The target was an Asp23/Gls24 family envelope stress response protein from Lachnospiraceae.

Target sequence: MNTNEAKNIGEIYIADEVVSAVAGLAALEVEGVKAVAGKPSENFNSKHAYKKVKVQVVGAFVYVDMSVDIKYGYSIPKVTRQIQEKVITALQNMIGLTCKEVNVRVVVAPDVV

Starting antibody Fv, with heavy (HC) and light (LC) chains each numbered sequentially: VH: QVQLKQSDAELVKPGASVKISCKASGYTSTLIDIHWVKQKPEQGLDWIGYIYIEFGPQKYNEKFKDKVTLTADKSSSTASMHLNSLTSEDSAVYFCKRIERNGSYWGQGTTLTVSS VL: DILMTQSHKFMSTSVGDRVSITCKASQDIRNNLAWYQQKPGRSPKVLIYSASKRHTGVPDRFTGSGSGTDFTLTISNVQSEDLTDYFCQQLYKLPFTFGVGTKLELK

In silico complex, binder last:
Amino acid sequence: MNTNEAKNIGEIYIADEVVSAVAGLAALEVEGVKAVAGKPSENFNSKHAYKKVKVQVVGAFVYVDMSVDIKYGYSIPKVTRQIQEKVITALQNMIGLTCKEVNVRVVVAPDVV
Amino acid sequence: QVQLKQSDAELVKPGASVKISCKASGYTSTLIDIHWVKQKPEQGLDWIGYIYIEFGPQKYNEKFKDKVTLTADKSSSTASMHLNSLTSEDSAVYFCKRIERNGSYWGQGTTLTVSS
Amino acid sequence: DILMTQSHKFMSTSVGDRVSITCKASQDIRNNLAWYQQKPGRSPKVLIYSASKRHTGVPDRFTGSGSGTDFTLTISNVQSEDLTDYFCQQLYKLPFTFGVGTKLELK
Repeated sequence: MNTNEAKNIGEIYIADEVVSAVAGLAALEVEGVKAVAGKPSENFNSKHAYKKVKVQVVGAFVYVDMSVDIKYGYSIPKVTRQIQEKVITALQNMIGLTCKEVNVRVVVAPDVV
Repeated sequence: QVQLKQSDAELVKPGASVKISCKASGYTSTLIDIHWVKQKPEQGLDWIGYIYIEFGPQKYNEKFKDKVTLTADKSSSTASMHLNSLTSEDSAVYFCKRIERNGSYWGQGTTLTVSS
Repeated sequence: DILMTQSHKFMSTSVGDRVSITCKASQDIRNNLAWYQQKPGRSPKVLIYSASKRHTGVPDRFTGSGSGTDFTLTISNVQSEDLTDYFCQQLYKLPFTFGVGTKLELK
């Protein structure tokens, strides 16, 4: 709200929270993904964990960092690749952002091993 | 060092199709988006679209979506632009480029001449 | 689409002078603007990124300024090799649009 001229341009700015949520939901759509969060230390069982995916938006570009828990019996390299593809596609189609990085850290929680 | 090397100049007839290629090297990242730009003499530059080499997702400027098809080949690290139904309006220099936070890296350009 | 306007297609100057080339965006692009130099028959070369940051190896006489909608490339102590074409490009929103360019000529 700090400048009236920014509002007069008519441009709508997408909040980072929306970008994070879109990326996190896209990752959750991949078969084999049990949970998504921003950091390995987060409570993956929280209903808001996927919204905490880390994003940095620079103009039309976005850098994404996430942590994921993968279901037993799934190939980590294959699921990770599918996550990247889903996130890239979702951010491009829904928000119009071009991903420069989609970093996926796989976390093995003790109670799921 | 990041490098983009484009295919040689093309002379083609109206109505034909052509493929212009761009080989990317010197990258450490696997997520490589290659952008394409058209430059006509005295008409400036137009951004055409981009494609990811490894994953194949692509985005087009609306004004080129019926003229251009972008493809990529991961094994050769090559992006290609296919232009169909060529007319004299397609005669231009076409550049591939990589856009980074600290600037952009351009290929050397490929001159396309459409003439009978 | 965001329109990028360079109001002067041609500008005349002399070696040793200071010249300013302008670029105006049709909407707020914050600092997401690049300046390019292009010599005849060559590909464009980045001079400035993020509106004001000089790319590696670019001489100190090239300075970028501005934000939002109004941007300026200033060349101090113009050299003979600087008498060529300059383009701006916005990198804020697809499609990434360019200014039409400004040719810097000898007065």

All structures and binding changes described here are computational predictions, not experimental observations.

Round 1 combined HC T30P, HC Q58T and LC N32Y, and computed binding stayed about level. HC position 30 had no lasting contact as either residue. HC T58 kept the hydrogen bond to target Q92, which used the binder's backbone and so could survive a new side chain. In CDR-L1, Y32 traded a hydrogen bond to the target's G59 backbone for packing against V58 and G59, while HC F55 and P57 lost some packing on the target helix. The starting design was retained.

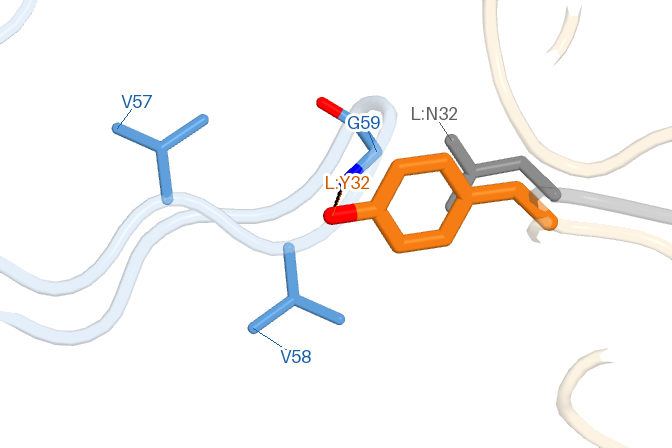
LC N32Y is shown beside target V57, V58 and G59, with the old side chain gray, the new one orange and target residues blue. These views use one predicted model apiece and draw its polar contacts as dashes; the text goes by what most predictions agree on, which may be fewer bonds.

Round 2 introduced HC L31A, D33N and Y50N. The modelled interface deteriorated severely, leaving no reliable pose. Before the edits, L31 had rested against target I88 and C99 through E101, D33 had formed a salt bridge with target K100, and Y50 had hydrogen-bonded to target Q92 and T98. Removing bulk and a complementary charge together probably stripped away too much support, although no single edit could be blamed.

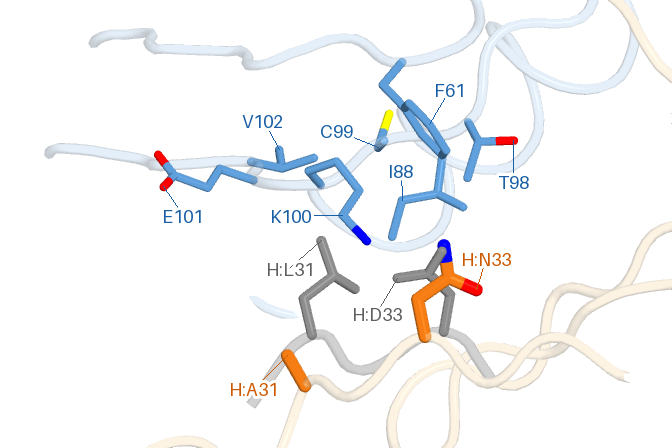
HC L31A and D33N are overlaid on the earlier design's pose, near target I88 and T98 through V102.

With HC L31V and LC L92 in place of Y92 (Y92L), round 3 was more likely to bind, by the model. The shorter valine in CDR-H1 still packed against target I88 and K100 but gave up C99 and E101. In CDR-L3, a backbone hydrogen bond to target A60 gave way to packing on G59, and HC P57 picked up target T89. Smaller hydrophobic side chains may have let the loops settle more comfortably. Both edits were carried forward, their separate contributions unresolved.

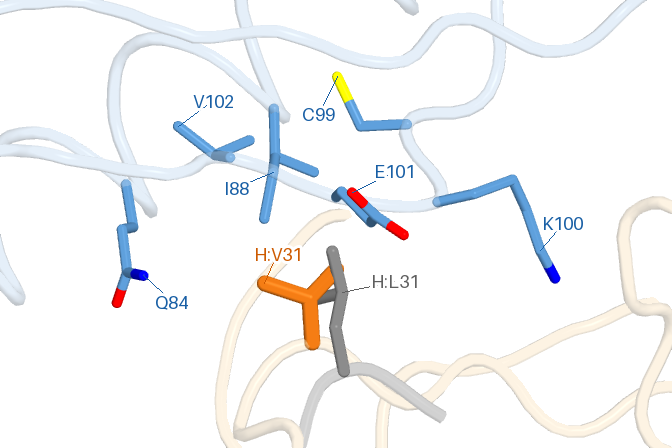
HC L31V is shown among target Q84, I88 and C99 through V102.

In round 4, HC Y50F, HC R98S and LC L94G brought computed binding down relative to the best design so far. Phenylalanine still lay against target T98 but had no hydroxyl to bond with Q92. HC S98 removed a positive charge near target K100, ordinarily a helpful change, and LC G94 lost a marginal contact with Q92. The missing hydrogen bond was a plausible cause, as was a looser CDR-L3, and the set was discarded.

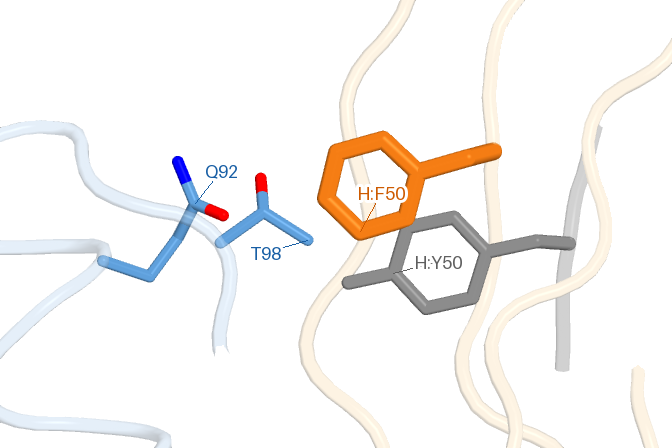
HC Y50F is shown with target Q92 and T98.

Round 5 made the single edit LC L91D, and computed binding fell sharply. The backbone hydrogen bond from this CDR-L3 position to target A60 survived, and the only contact lost was between HC V31 and target K100. That hardly explained so large a drop. A likely reason was that a charged carboxylate now sat near the hydrophobic ring of target F61, where shedding its water would be costly. Leucine stayed.

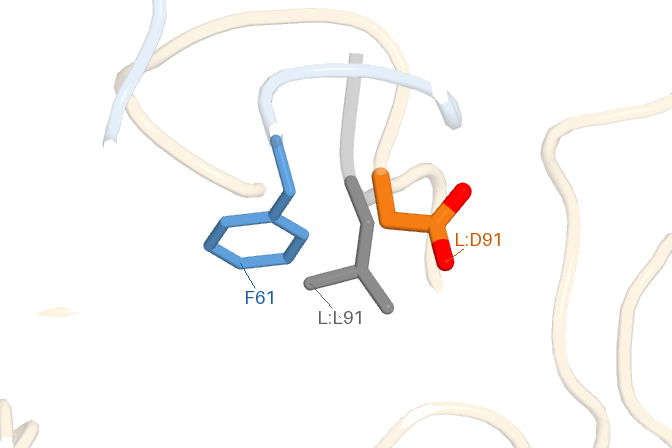
LC L91D is shown beside target F61.

The edits of round 6 were HC V31G, D33E and P57G, which made the design less likely to bind, by the model. E33 preserved the salt bridge to target K100 and also reached T98. G31 exchanged packing on target I88 and K100 for a backbone hydrogen bond to K100, while G57 lost the packing on I88 and T89 and only grazed Q92. HC T30 gained contact with target Q84, but the additions apparently could not offset the lost hydrophobic cover and the flexibility of glycine. None was kept.

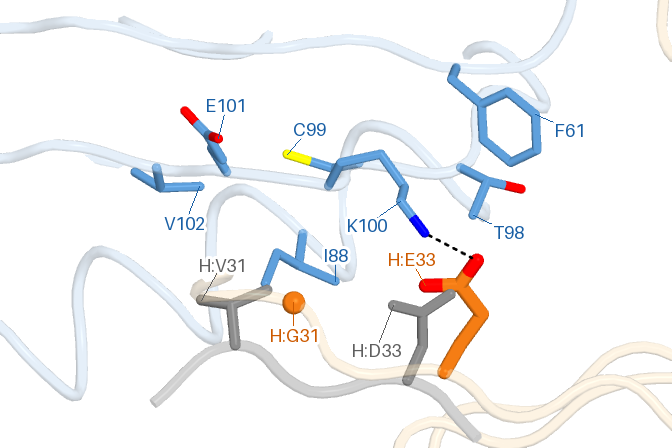
HC V31G and D33E are shown with target F61, I88 and T98 through V102.

Round 7 tried HC T30P alone and left the modelled interface about as good as before. Threonine had only brushed target R81 and Q84, whereas proline packed against R81. This edge of CDR-H1 seemed to tolerate a rigid residue without profiting from it, so threonine remained.

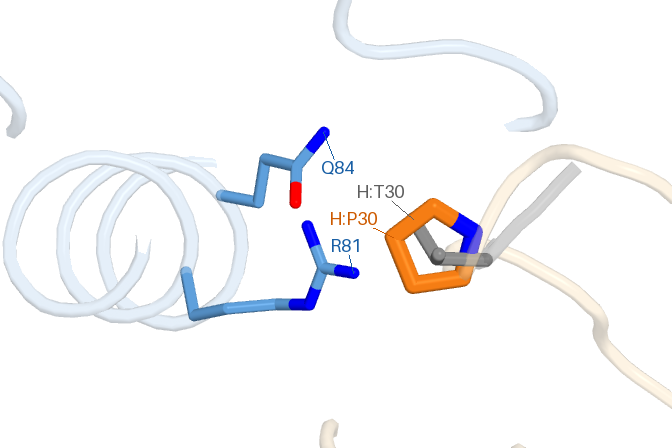
HC T30P is shown near target R81 and Q84.

Round 8 paired HC Y52M with LC K93Y. The design became far less likely to bind, by the model, and could no longer be placed with confidence. In CDR-H2, Y52 had both packed against target I88 and hydrogen-bonded to the backbone of C99, and methionine offered neither a flat ring nor a hydroxyl. LC K93 had scarcely reached target A60. Losing Y52 was therefore the more obvious suspect, though a bulky ring at LC 93 could also have interfered.

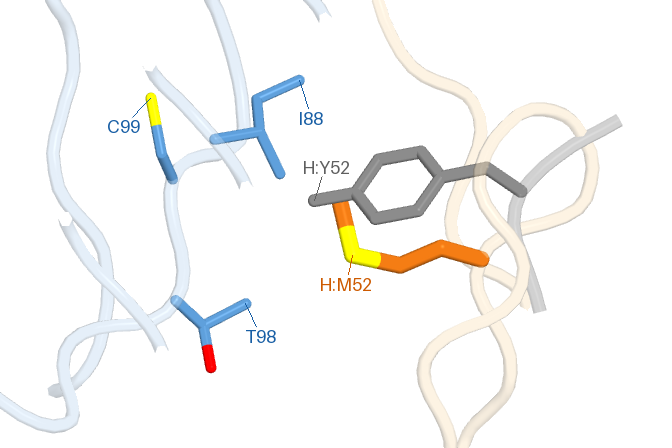
HC Y52M is shown with target I88, T98 and C99.

In round 9, HC E54Y improved the modelled interface. The glutamate, salt-bridged to target R81 in the starting design, by now touched it only lightly, and the tyrosine made no persistent contact in this prediction. Nearby, the HC G56 backbone gained a hydrogen bond to target E85, while HC P57 and K59 lost packing on Q92. The contacts did not clearly explain the gain, though removing a negative charge from a loop facing E85 might have helped. Y54 joined the best design so far.

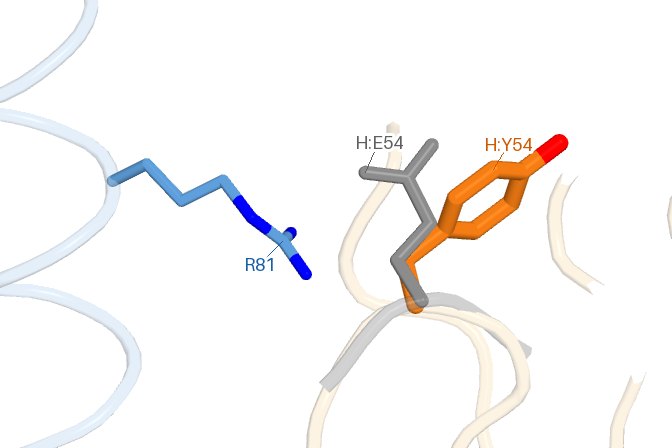
HC E54Y is shown beside target R81.

Round 10 tested LC N32Y by itself, with no appreciable change in computed binding. Where asparagine had only skimmed target V58 and G59, tyrosine packed against both and hydrogen-bonded to the G59 backbone. HC H35 also came to rest on target F61. A richer set of contacts was not enough to improve the prediction, and the edit was set aside.

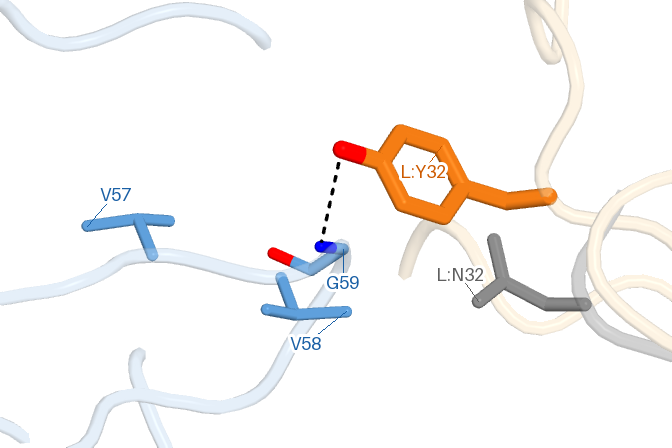
LC N32Y is shown against target V57, V58 and G59.

Round 11 brought together HC P57I, LC N32Y and LC H55Y, and computed binding went up. HC I57 packed against target I88 but no longer T89, LC Y32 made the same contacts as in round 10, and LC position 55 in CDR-L2 had no steady contact before or after. HC T30 and V31 engaged target Q84, HC H35 met F61, and the bond from HC G56 to E85 disappeared. Because N32Y alone had been neutral, the gain presumably needed at least one of the other edits, perhaps isoleucine reseating the heavy chain on the helix. All three were carried forward.

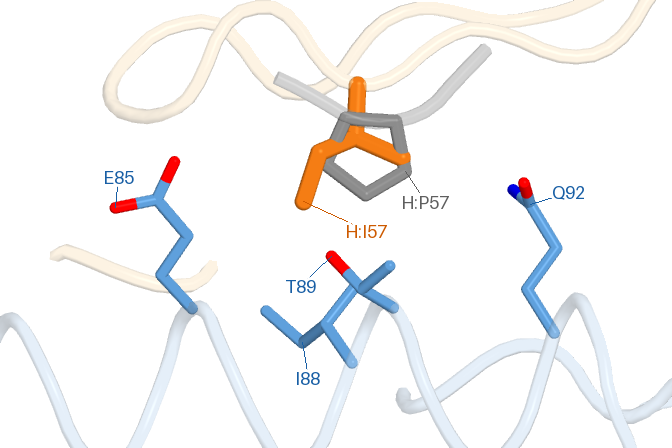
HC P57I is shown with target E85, I88, T89 and Q92.

After HC Y50Q in round 12, the design was about equally likely to bind, by the model. Glutamine reproduced the tyrosine's hydrogen bonds to target Q92 and T98 and its packing on T98. Small shifts elsewhere included HC D33 reaching T98 and HC H35 leaving F61. Read alongside the variants containing asparagine and phenylalanine, this suggested that reach and a polar tip mattered more here than an aromatic ring. Y50 was retained.

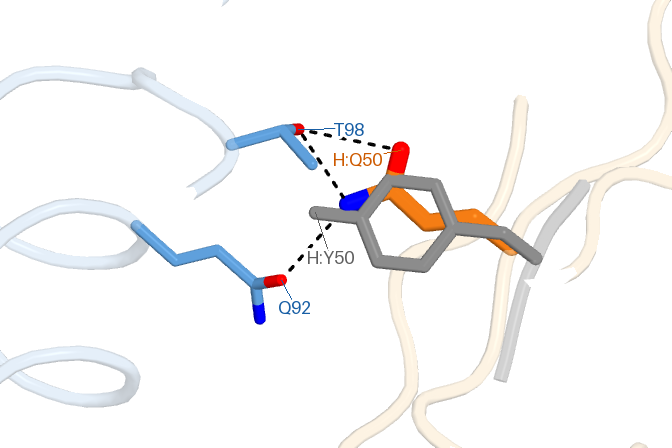
HC Y50Q is shown with target Q92 and T98.

Round 13 applied HC F55M and LC K93F, and the modelled interface deteriorated. Methionine covered the same target residues as the CDR-H2 phenylalanine, namely Q84, E85 and I88, while LC F93 lost the lysine's faint contact with A60. However, HC T30 and V31 let go of target Q84, V31 also left I88, and LC D28 came close to the like-charged target E11. A flexible methionine may have braced the heavy chain less well, but the LC edit could not be ruled out. Both were dropped.

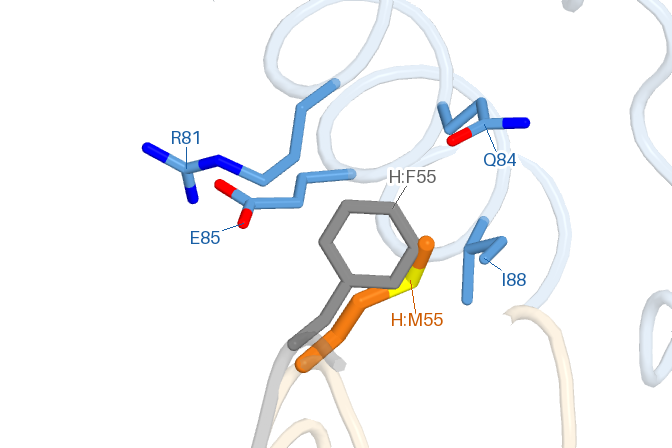
HC F55M is shown along target R81, Q84, E85 and I88.

Round 14 restored the original tyrosine through LC L92Y, and computed binding held steady. Both residues bonded to target A60 through the backbone. The ring added packing on target E11, while among other shifts HC V31 lost Q84. The side chain at LC 92 thus seemed to matter little, hinting that HC L31V had been the useful edit in round 3, albeit in a different background. L92 stayed.

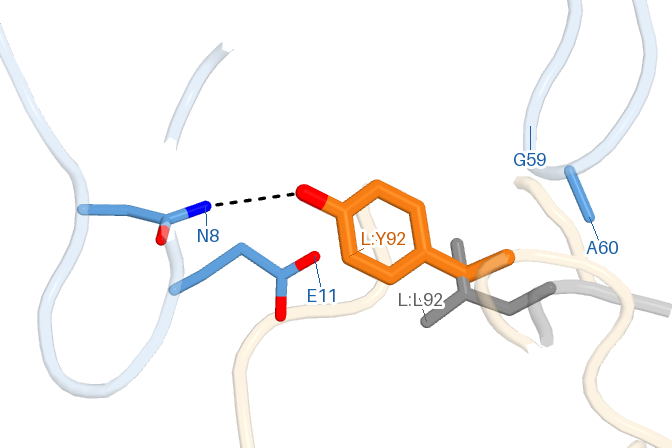
LC L92Y is shown near target N8, E11, G59 and A60.

For round 15, the edits were HC F55Y and I99L, and computed binding went down. Y55 kept the phenylalanine's packing, extended it to target R81 and hydrogen-bonded to Q84. In CDR-H3, L99 retained both the packing on target F61 and the backbone bond to K100. The contacts did not account for the decline. A partly buried hydroxyl or the altered branching of leucine might have fitted less well, and neither edit was adopted.

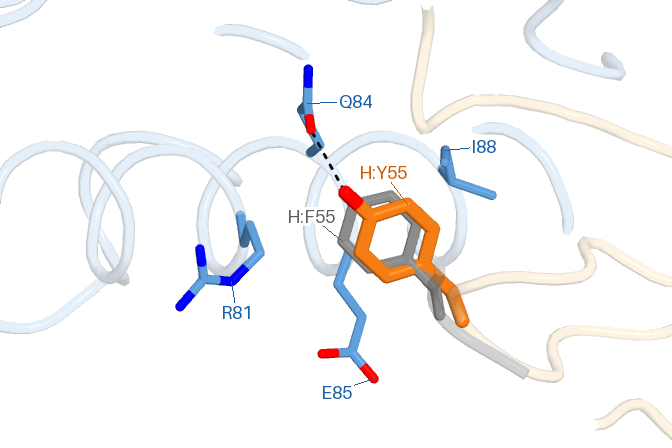
HC F55Y is shown along target R81, Q84, E85 and I88.

Round 16 combined HC V31A, HC D33K and LC Y32F. Computed binding dropped steeply, and no dependable pose emerged. HC V31 had packed among target Q84, I88 and V102, a space alanine would fill poorly. D33K replaced the salt-bridge partner of target K100 with another positive charge, and LC F32 lacked the hydroxyl for bonding to target G59. Charge repulsion was a natural explanation, but the failed design of round 2 had also carried alanine at HC 31, so the two effects remained entangled.

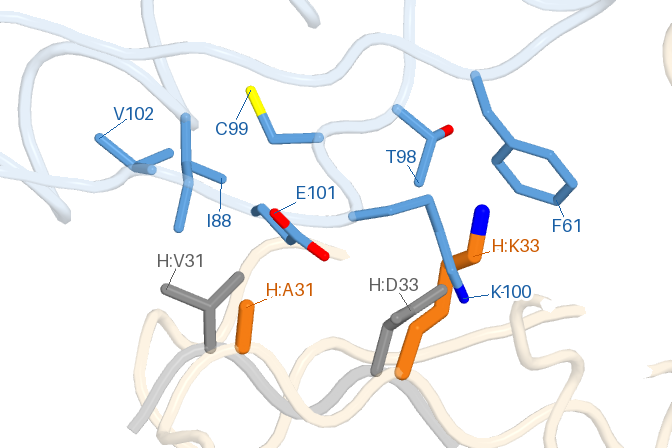
HC V31A and D33K are overlaid on the earlier design's pose, near target F61, I88 and T98 through V102.

LC Y32D and L92Y, in round 17, neither improved nor weakened the modelled interface appreciably. Aspartate still touched target G59 but lost the hydrogen bond and the packing on V58. Y92 kept the backbone bond to target A60, and LC L91 gained one. In keeping with rounds 10 and 14, these positions appeared permissive, and the best design so far stood.

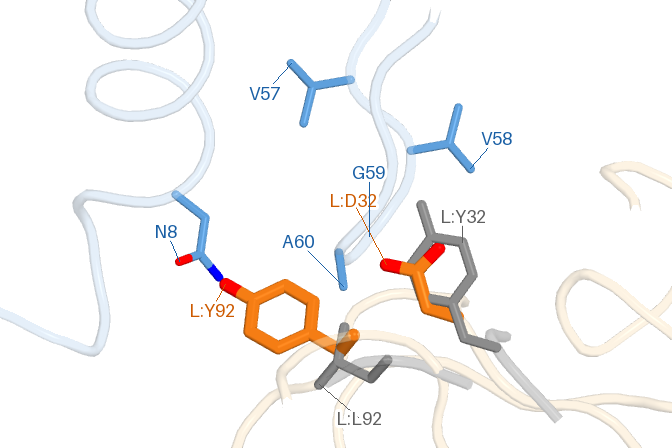
LC L92Y and Y32D are shown with target N8 and V57 through A60.

Round 18 introduced LC F96M, leaving the design about as likely to bind, by the model. The CDR-L3 phenylalanine had packed against target A60 and F61, whereas methionine made only glancing contact with F61. LC L91 now packed on F61 and bonded to the A60 backbone, possibly compensating. F96 was retained.

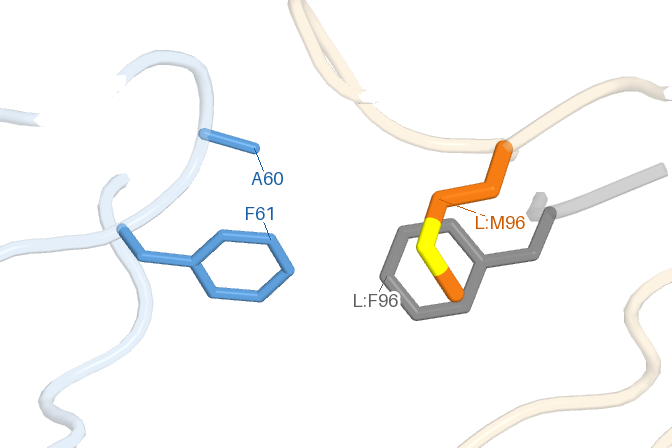
LC F96M is shown beside target A60 and F61.

The best design overall was that of round 11, carrying HC L31V, E54Y and P57I and LC N32Y, H55Y and Y92L. It was far more likely to bind than the starting design, by the model, and its interface was confidently predicted. In this structure HC Y54 did pack against and hydrogen-bond to target R81.

Final sequence: VH: QVQLKQSDAELVKPGASVKISCKASGYTSTVIDIHWVKQKPEQGLDWIGYIYIYFGIQKYNEKFKDKVTLTADKSSSTASMHLNSLTSEDSAVYFCKRIERNGSYWGQGTTLTVSS VL: DILMTQSHKFMSTSVGDRVSITCKASQDIRNYLAWYQQKPGRSPKVLIYSASKRYTGVPDRFTGSGSGTDFTLTISNVQSEDLTDYFCQQLLKLPFTFGVGTKLELK

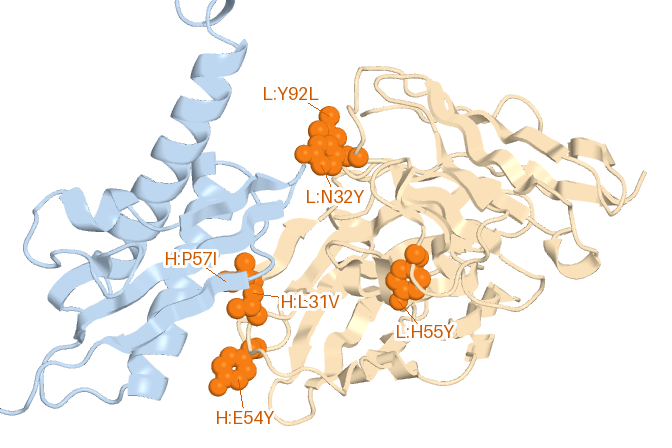
The whole final complex is shown with the target pale blue, the binder pale orange and side chains that differ from the start as orange spheres.

The predictions favored hydrophobic cover over the target helix around I88, supplied by HC V31, Y52, F55 and I57, with tyrosine preferred to glutamate at HC 54. They also favored designs with an acidic HC 33 facing target K100, a hydroxyl on HC 52 for the target C99 backbone, and a long, polar-tipped tyrosine or glutamine at HC 50 for target Q92 and T98. Target A60 and F61 suited nonpolar neighbors, namely HC I99, LC L91 and phenylalanine or methionine at LC 96. HC 30, LC 32 and LC 92 tolerated variety.

The clearest thing to avoid was a negative charge at LC 91. Evidence from combined edits also argued against alanine or glycine at HC 31, loss or reversal of the charge at HC 33, and replacement of HC Y52 or F55. Added contacts alone were a poor guide to computed binding, and the favored designs kept both the hydrophobic fit and the polar pairings that flanked it.